The target is a tRNA-binding protein from Acetobacteraceae.

Target sequence: MEPDSGQPAFSTASDALDIRVGTVTQARLDAGVTQMWIDFGPQFGIRRTATKLSKRYKADQLIGSQVCAVVNPRPQVTSFNQVLALGMPDRSGEVVLIRPDQRVPDGGKLF

Starting antibody Fv, numbered sequentially along each chain: VH: EVQLVESGGGLVQPGGSLRLSCAASGFTFSDSLMHWVRQAPGKGLEWVASIYPKTGYKSYADSVKGRFTISADTSKNTAYLQMNSLRAEDTAVYYCARSVLYEDDDDSLLPFFDYWGQGTLVTVSS VL: DIQMTQSPSSLSASVGDRVTITCRASQSVDGSVAWYQQKPGKAPKLLIYSDSNLYSGVPSRFSGSRSGTDFTLTISSLQPEDFATYYCQQGFGKYTFGQGTKVEIK

The predicted pose of the binder on its target:
């Protein structure tokens, strides 16, 4: 029996969130808040976000690095936050960014 | 004292190549974004390319992508612009510029050009 | 790419006049606009960064402001040395400039 219904179940779930990889092109650190401008390639362009990262993330650790972000956040996001960078807390509660383990094309979708 | 000195401009035929240099001094070169900005005679300013020497991150204007290559040599505090397949519309004064990267406790990379060189003229004509 | 539409292309004013130059961005770029002054035969000089911050050493008669996607450079009392061309620049991405405004002193 050839499964015409063999489509991956999570393809529908992935349509609910659009998570993409982008390269940080600018960073501004202001009172414990890190502002980032992230290039998601030609389709999405450069988008802006602010997130609470520890001061250990300086501009030279961010510029040129890739991060993962939600590119279709809900309407209640502030006007500064066009996207939401993905992160998780370490043992100290400081946020660590989620990144691809190898460099990939900007705009690549998480699936 | 921050100084940026461009060199390598000149007259070249269409389809030709030139390499521009920007010798930097008076600041920590690898910590700054370096840029090339051009101005055609009697025209406005056009950003061309940028490099962050510390990470090797590069970006280009669509008008030059595939033809121009920005690079840097941190041992010489020098940025370069390799220009290939030159066209008449590439005729311009080419400025080297830097961006402010570092402020005390607020490390930031801001794409605003606080220091500029004197410019070097590139003329592309038959 | 983000377009910066600058107006007027030129203006004439007298010493002491208030001068206003406007750039409209094709999309939101707040916090990312700079203004430059360029005199003939010279490289541009930074006046204003991040929409409204006065760069070190720039006279206080220069100011920048934003209303939505409209960005304004104001010279509160024009001086003879302010004869120049002014450019806005967005730094959000791909760093496009306005077309320039030539300010001529009557």

Every structure and binding outcome here is a prediction, with no measured affinity behind it.

## Round 1

Problem: Heavy-chain Leu101, in CDR-H3, has no steady hold on the target. What does the larger, aromatic side chain of L101F do?

Solution: The variant scores below the starting design, which remains the current lead. It cannot be placed reliably on the target, so contacts offer no explanation.

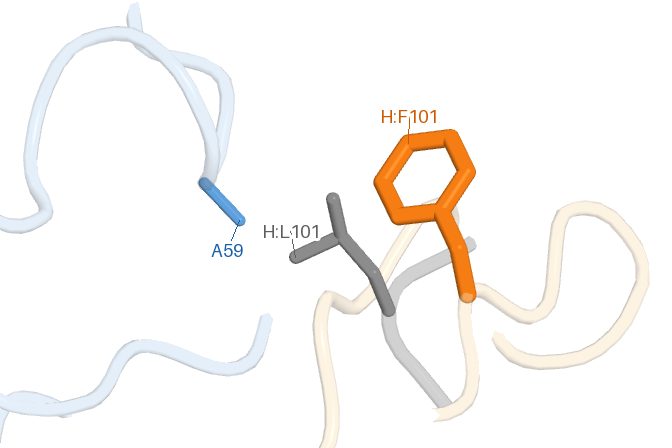
Heavy-chain L101F near target Ala59, with the old side chain gray, the new one orange and the target blue. Only one of the repeated predictions is pictured each time, with dashes for its possible hydrogen bonds; only those that persist from model to model count as bonds in the text.

## Round 2

Problem: Heavy-chain L101F is now paired with light-chain F92V. In CDR-L3, Phe92 lies against target Trp37, Ile46, Arg47 and Arg48, and its backbone hydrogen-bonds to Gln26. How does the pair fare?

Solution: It is predicted to bind more tightly and becomes the current lead. The pose shifts: Val92 touches target Gln26 and Trp37 and bonds through its backbone to Thr25, while Phe101 meets target Ala59, Asp60 and Ile63. Since L101F alone underperformed, the smaller valine probably permits a fit that suits Phe101.

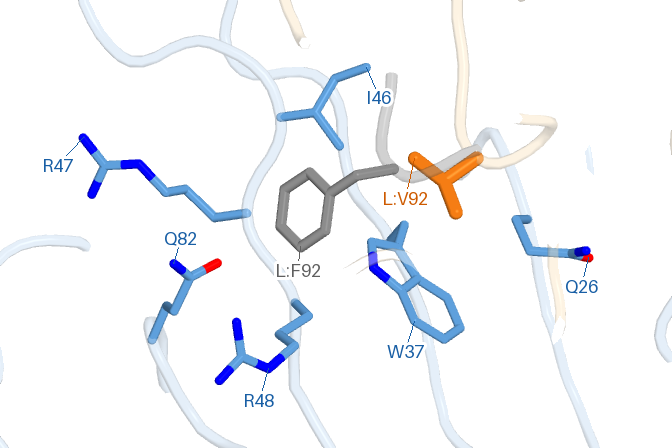
Light-chain F92V with target Gln26, Trp37, Ile46 and Arg48.

## Round 3

Problem: Heavy-chain Ser108 hydrogen-bonds to the backbone of target Leu29, and the backbone of light-chain Gly31 bonds to target Arg28. What follows from heavy-chain S108E/light-chain G31I?

Solution: The pair underperforms in silico and is dropped. Glu108 rests against target Arg28, Ile31 finds no steady partner, and both bonds disappear. Their loss may explain the result, though neither mutation is tested alone.

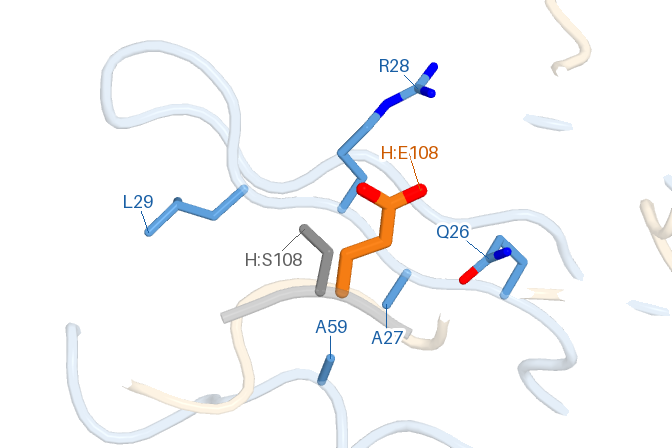
Heavy-chain S108E with target Arg28 and Leu29.

## Round 4

Problem: Light-chain Gly31, in CDR-L1, reaches target Arg28 only through its backbone. What is the effect of G31F?

Solution: The mutation is predicted to strengthen binding and joins the current lead. Phe31 lies against target Arg28, and light-chain Ser32 gains a hydrogen bond to target Gln26. A flat aromatic ring suits arginine's flat, charged end, which plausibly repays the lost backbone bond.

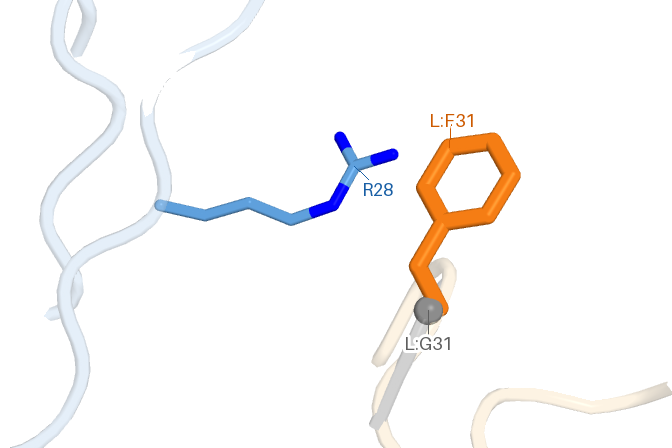
Light-chain G31F with target Arg28.

## Round 5

Problem: Heavy-chain Tyr57, in CDR-H2, covers target Thr23 and Gly64. Heavy-chain Leu109 touches target Gln26 and Ile63, with backbone bonds to Gln26 and Ala27. How does Y57H/L109I compare?

Solution: It scores far below the current lead and yields no dependable pose. Histidine's smaller ring may cover less surface, or isoleucine's branching may disturb the bonded backbone.

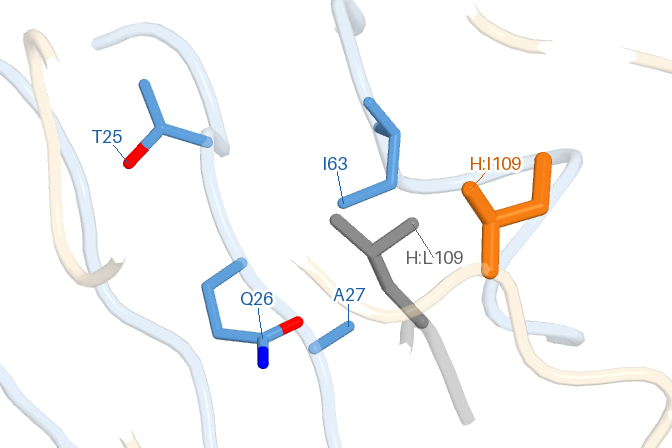
Heavy-chain L109I overlaid on the lead's pose, with target Gln26, Ala27 and Ile63.

## Round 6

Problem: Heavy-chain Phe113 makes no lasting target contact, and light-chain Gly91 only grazes target Gln26. What happens with heavy-chain F113M/light-chain G91S?

Solution: Predicted binding is much weaker, so the lead stands. Neither position gains a contact, while heavy-chain Leu109 loses target Gln26 and heavy-chain Phe101 loses target Ala59. The original residues may help shape the binding loops.

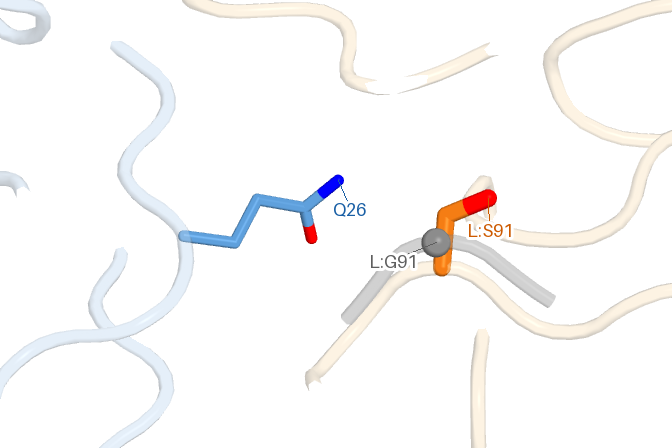
Light-chain G91S with target Gln26.

## Round 7

Problem: Light-chain Phe31 rests on target Arg28. F31L keeps the position hydrophobic but removes the ring. What results?

Solution: The variant is predicted to bind far more weakly and is discarded. Leu31 has no steady target contact, suggesting that the ring matters more than hydrophobicity alone.

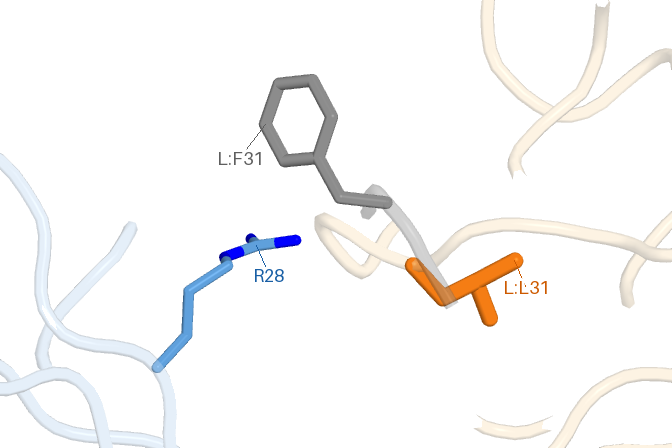
Light-chain F31L with target Arg28.

## Round 8

Problem: Heavy-chain Leu109 engages target Gln26, Ala27 and Ile63, whereas light-chain Val29 has no regular partner. How does heavy-chain L109E/light-chain V29L perform?

Solution: It scores about level with the current lead, which is retained. In a shifted pose, Glu109 lets go of the target, while Leu29 touches target Arg48 and bonds through its backbone to Trp37. CDR-H2 gains hydrogen bonds to target Asp60 and Ile63, but light-chain Phe31 leaves target Arg28. Gains and losses seem to cancel.

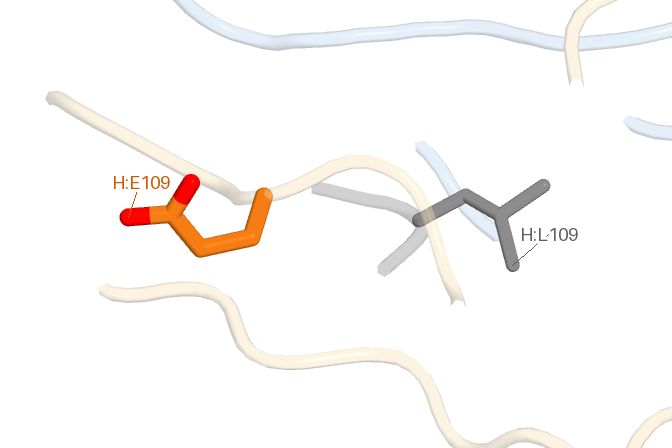
Heavy-chain L109E, with the previous binder overlaid on the new pose and no target residue close enough to draw.

## Round 9

Problem: Heavy-chain Asp106 lacks a steady target contact, and light-chain Gly93 brushes target Thr25 and Ile46. What comes of heavy-chain D106S/light-chain G93D?

Solution: The pair underperforms badly in silico, with no trustworthy pose, and is set aside. Aspartate might fit poorly beside the target's nonpolar Ile46, but the contacts cannot settle the cause.

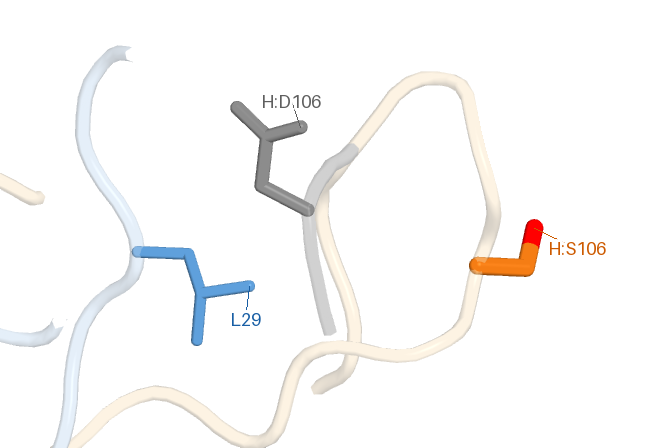
Heavy-chain D106S overlaid on the lead's pose, with target Leu29.

## Round 10

Problem: Heavy-chain Ser108 touches target Arg28 and bonds to the Leu29 backbone; light-chain Phe31 also touches Arg28. What does heavy-chain S108A/light-chain F31L do?

Solution: It is predicted to weaken binding greatly, leaving the lead unchanged. Ala108, lacking a hydroxyl, only skims target Ala27 and Ala59. Leu31 does reach target Arg28 this time, yet F31L alone already scored far lower, so alanine's share is unclear.

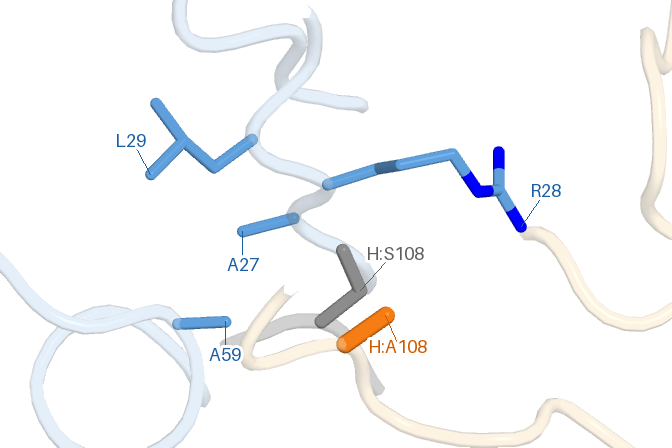
Heavy-chain S108A with target Ala27, Arg28, Leu29 and Ala59.

## Round 11

Problem: Heavy-chain Glu103, in CDR-H3, has no stable target partner, while heavy-chain Leu109 holds target Gln26, Ala27 and Ile63. How does E103Y/L109E fare?

Solution: It scores far above the current lead and replaces it. The pose shifts and Glu109 disengages. Tyr103 settles against target Leu29 and Ala59, hydrogen-bonding to Asp60 and to the backbone of Ala59 and Asp60. Heavy-chain Tyr52 and Thr55 gain bonds to target Asp60 and Ile63. Tyrosine's ring and hydroxyl plausibly suit this partly nonpolar, partly acidic patch better than glutamate, though neither mutation is isolated.

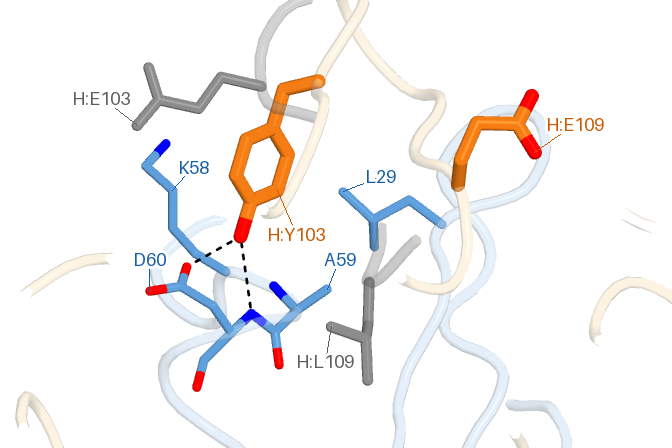
Heavy-chain E103Y/L109E with target Leu29, Ala59 and Asp60, the previous binder overlaid on the new pose.

## Round 12

Problem: Heavy-chain Phe101 sits against target Asp60 and Ile63. Heavy-chain Asp106 now lies along target Ala31 and Gly32, bonded backbone to backbone. What is the effect of F101V/D106P?

Solution: The variant is predicted to bind much more weakly, and the lead stays. No reliable pose emerges. Valine may be too short to replace the ring, and proline lacks a backbone NH to donate; either could be responsible.

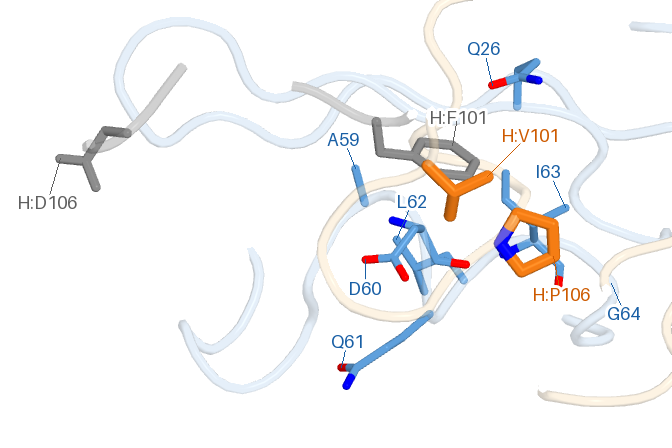
Heavy-chain F101V/D106P overlaid on the lead's pose, with target Asp60 and Ile63.

## Round 13

Problem: Heavy-chain Tyr57 spans target Thr23, Ile63 and Gly64. What happens with the flexible side chain of Y57M?

Solution: This single mutation is predicted to weaken binding sharply and is not kept. The complex has no convincing pose. Glycine leaves the target surface open here, and a broad ring probably covers it better than a thin chain.

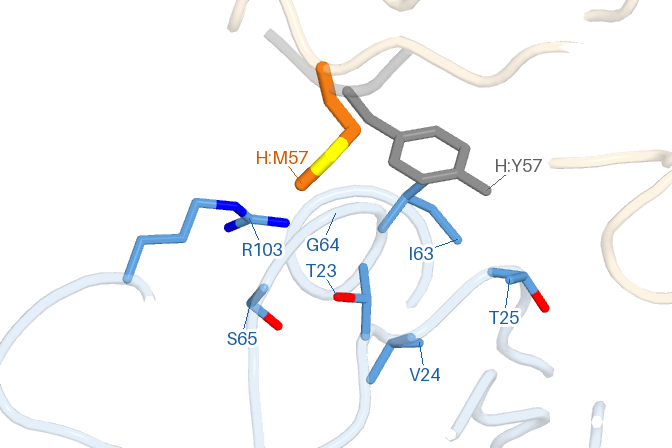
Heavy-chain Y57M overlaid on the lead's pose, with target Thr23, Ile63 and Gly64.

## Round 14

Problem: Heavy-chain Tyr103 touches target Leu29 and bonds to Ala59 and Asp60; light-chain Gly93 grazes target Thr25 and Ile46. How does heavy-chain Y103F/light-chain G93I compare?

Solution: It scores below the current lead, which holds. Phe103 contacts target Lys58 and Asp60 without hydrogen bonds. Ile93 meets target Ile46, but light-chain Asp30 loses its salt bridge to target Arg48. Either the missing hydroxyl or the added bulk could be costly.

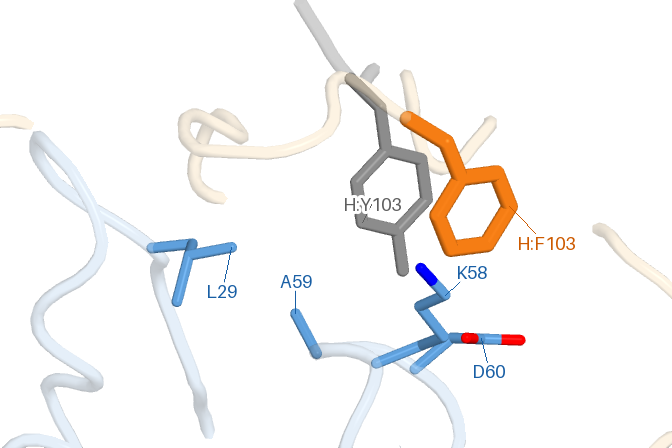
Heavy-chain Y103F with target Leu29, Lys58, Ala59 and Asp60.

## Round 15

Problem: Heavy-chain Asp106 pairs its backbone with target Ala31 and Gly32. What does reversing its charge through D106R do?

Solution: Predicted binding is essentially unchanged, and the lead keeps aspartate. Arg106 still touches target Gly32, without the backbone bonds. Neither those bonds nor the negative charge appears essential.

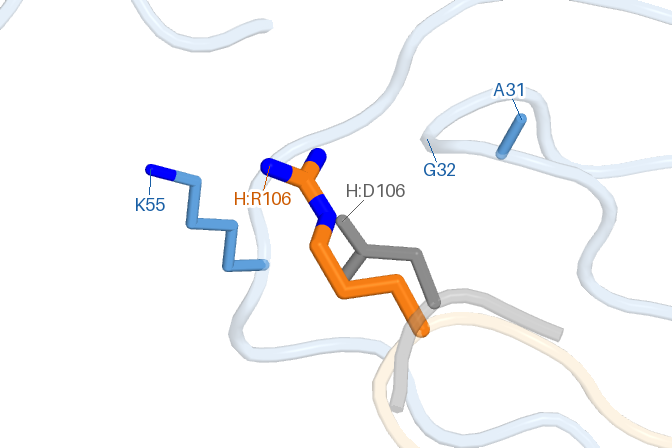
Heavy-chain D106R with target Ala31, Gly32 and Lys55.

## Round 16

Problem: Heavy-chain Tyr57 covers target Thr23, Ile63 and Gly64. Heavy-chain Asp107 bonds to the target's Ala31 backbone, close to the like-charged target Asp30. What follows from Y57T/D107E?

Solution: The pair falls far below the current lead in silico and cannot be placed with confidence. Losing the large ring is a likely cause, given Y57M, although glutamate may contribute and keeps the unfavorable charge.

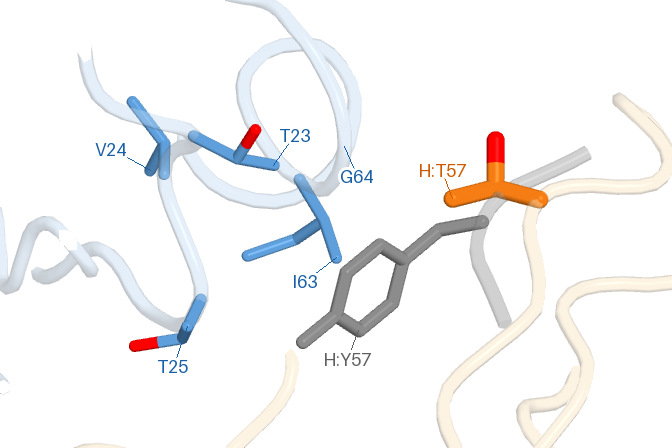
Heavy-chain Y57T overlaid on the lead's pose, with target Thr23, Ile63 and Gly64.

## Round 17

Problem: Light-chain Val92 touches target Trp37 and bonds through its backbone to Thr25. How does the long, charged side chain of V92R perform?

Solution: It is predicted to bind far more weakly, so valine stays. Arg92 keeps both interactions, but heavy-chain Tyr103 loses target Ala59, and light-chain Gln27 loses its bond to the target's Ile46 backbone. As with the original phenylalanine, bulk here may alter how the whole antibody sits.

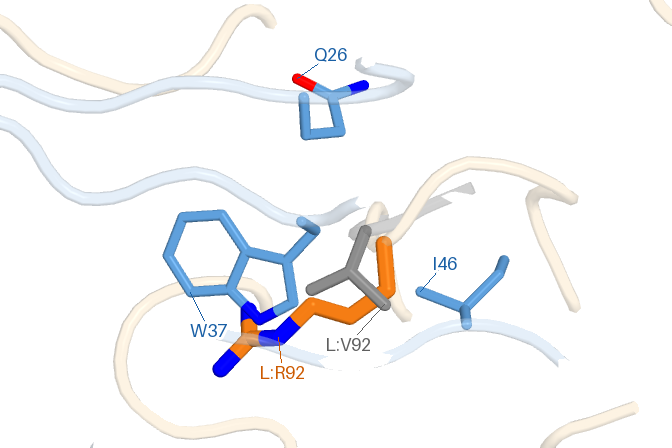
Light-chain V92R with target Gln26, Trp37 and Ile46.

## What this target wants

The best design comes from round 11 and carries heavy-chain L101F/E103Y/L109E and light-chain G31F/F92V. It scores far above the start, with a confidently predicted interface.

Final sequence: VH: EVQLVESGGGLVQPGGSLRLSCAASGFTFSDSLMHWVRQAPGKGLEWVASIYPKTGYKSYADSVKGRFTISADTSKNTAYLQMNSLRAEDTAVYYCARSVFYYDDDDSELPFFDYWGQGTLVTVSS VL: DIQMTQSPSSLSASVGDRVTITCRASQSVDFSVAWYQQKPGKAPKLLIYSDSNLYSGVPSRFSGSRSGTDFTLTISSLQPEDFATYYCQQGVGKYTFGQGTKVEIK

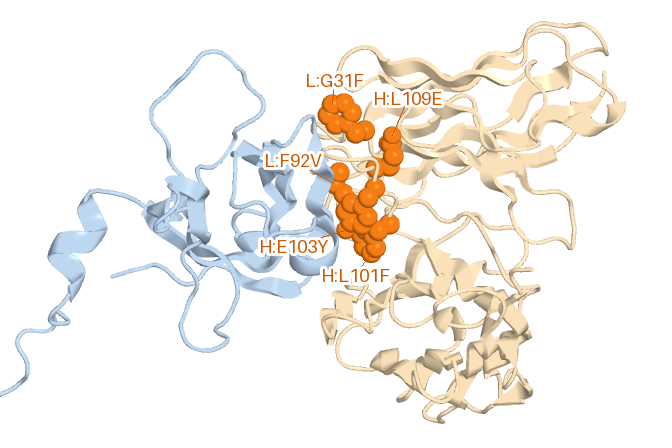
The final complex, with the target pale blue, the binder pale orange and the mutated side chains as orange spheres.

The predictions favor aromatic side chains at several sites: heavy-chain Tyr57 over target Thr23, Ile63 and Gly64, light-chain Phe31 against target Arg28, and probably heavy-chain Tyr103, which adds hydrogen bonds at target Ala59 and Asp60. Heavy-chain Phe101 on target Asp60 and Ile63 is favored in company with the compact light-chain Val92 beside target Trp37.

Polar contacts complete the modelled interface. Heavy-chain Tyr52 and Lys54 engage target Asp60, heavy-chain Ser108 bonds to the target's Leu29 backbone, and light-chain Asp30 pairs with target Arg48. Heavy-chain position 106 tolerates either charge, and position 109 need not touch the target.

The predictions argue against giving up the rings at heavy-chain 57 or light-chain 31, and against bulk at light-chain 92. Replacing light-chain Gly91 or Gly93 also looks risky, although those mutations are tested only in pairs.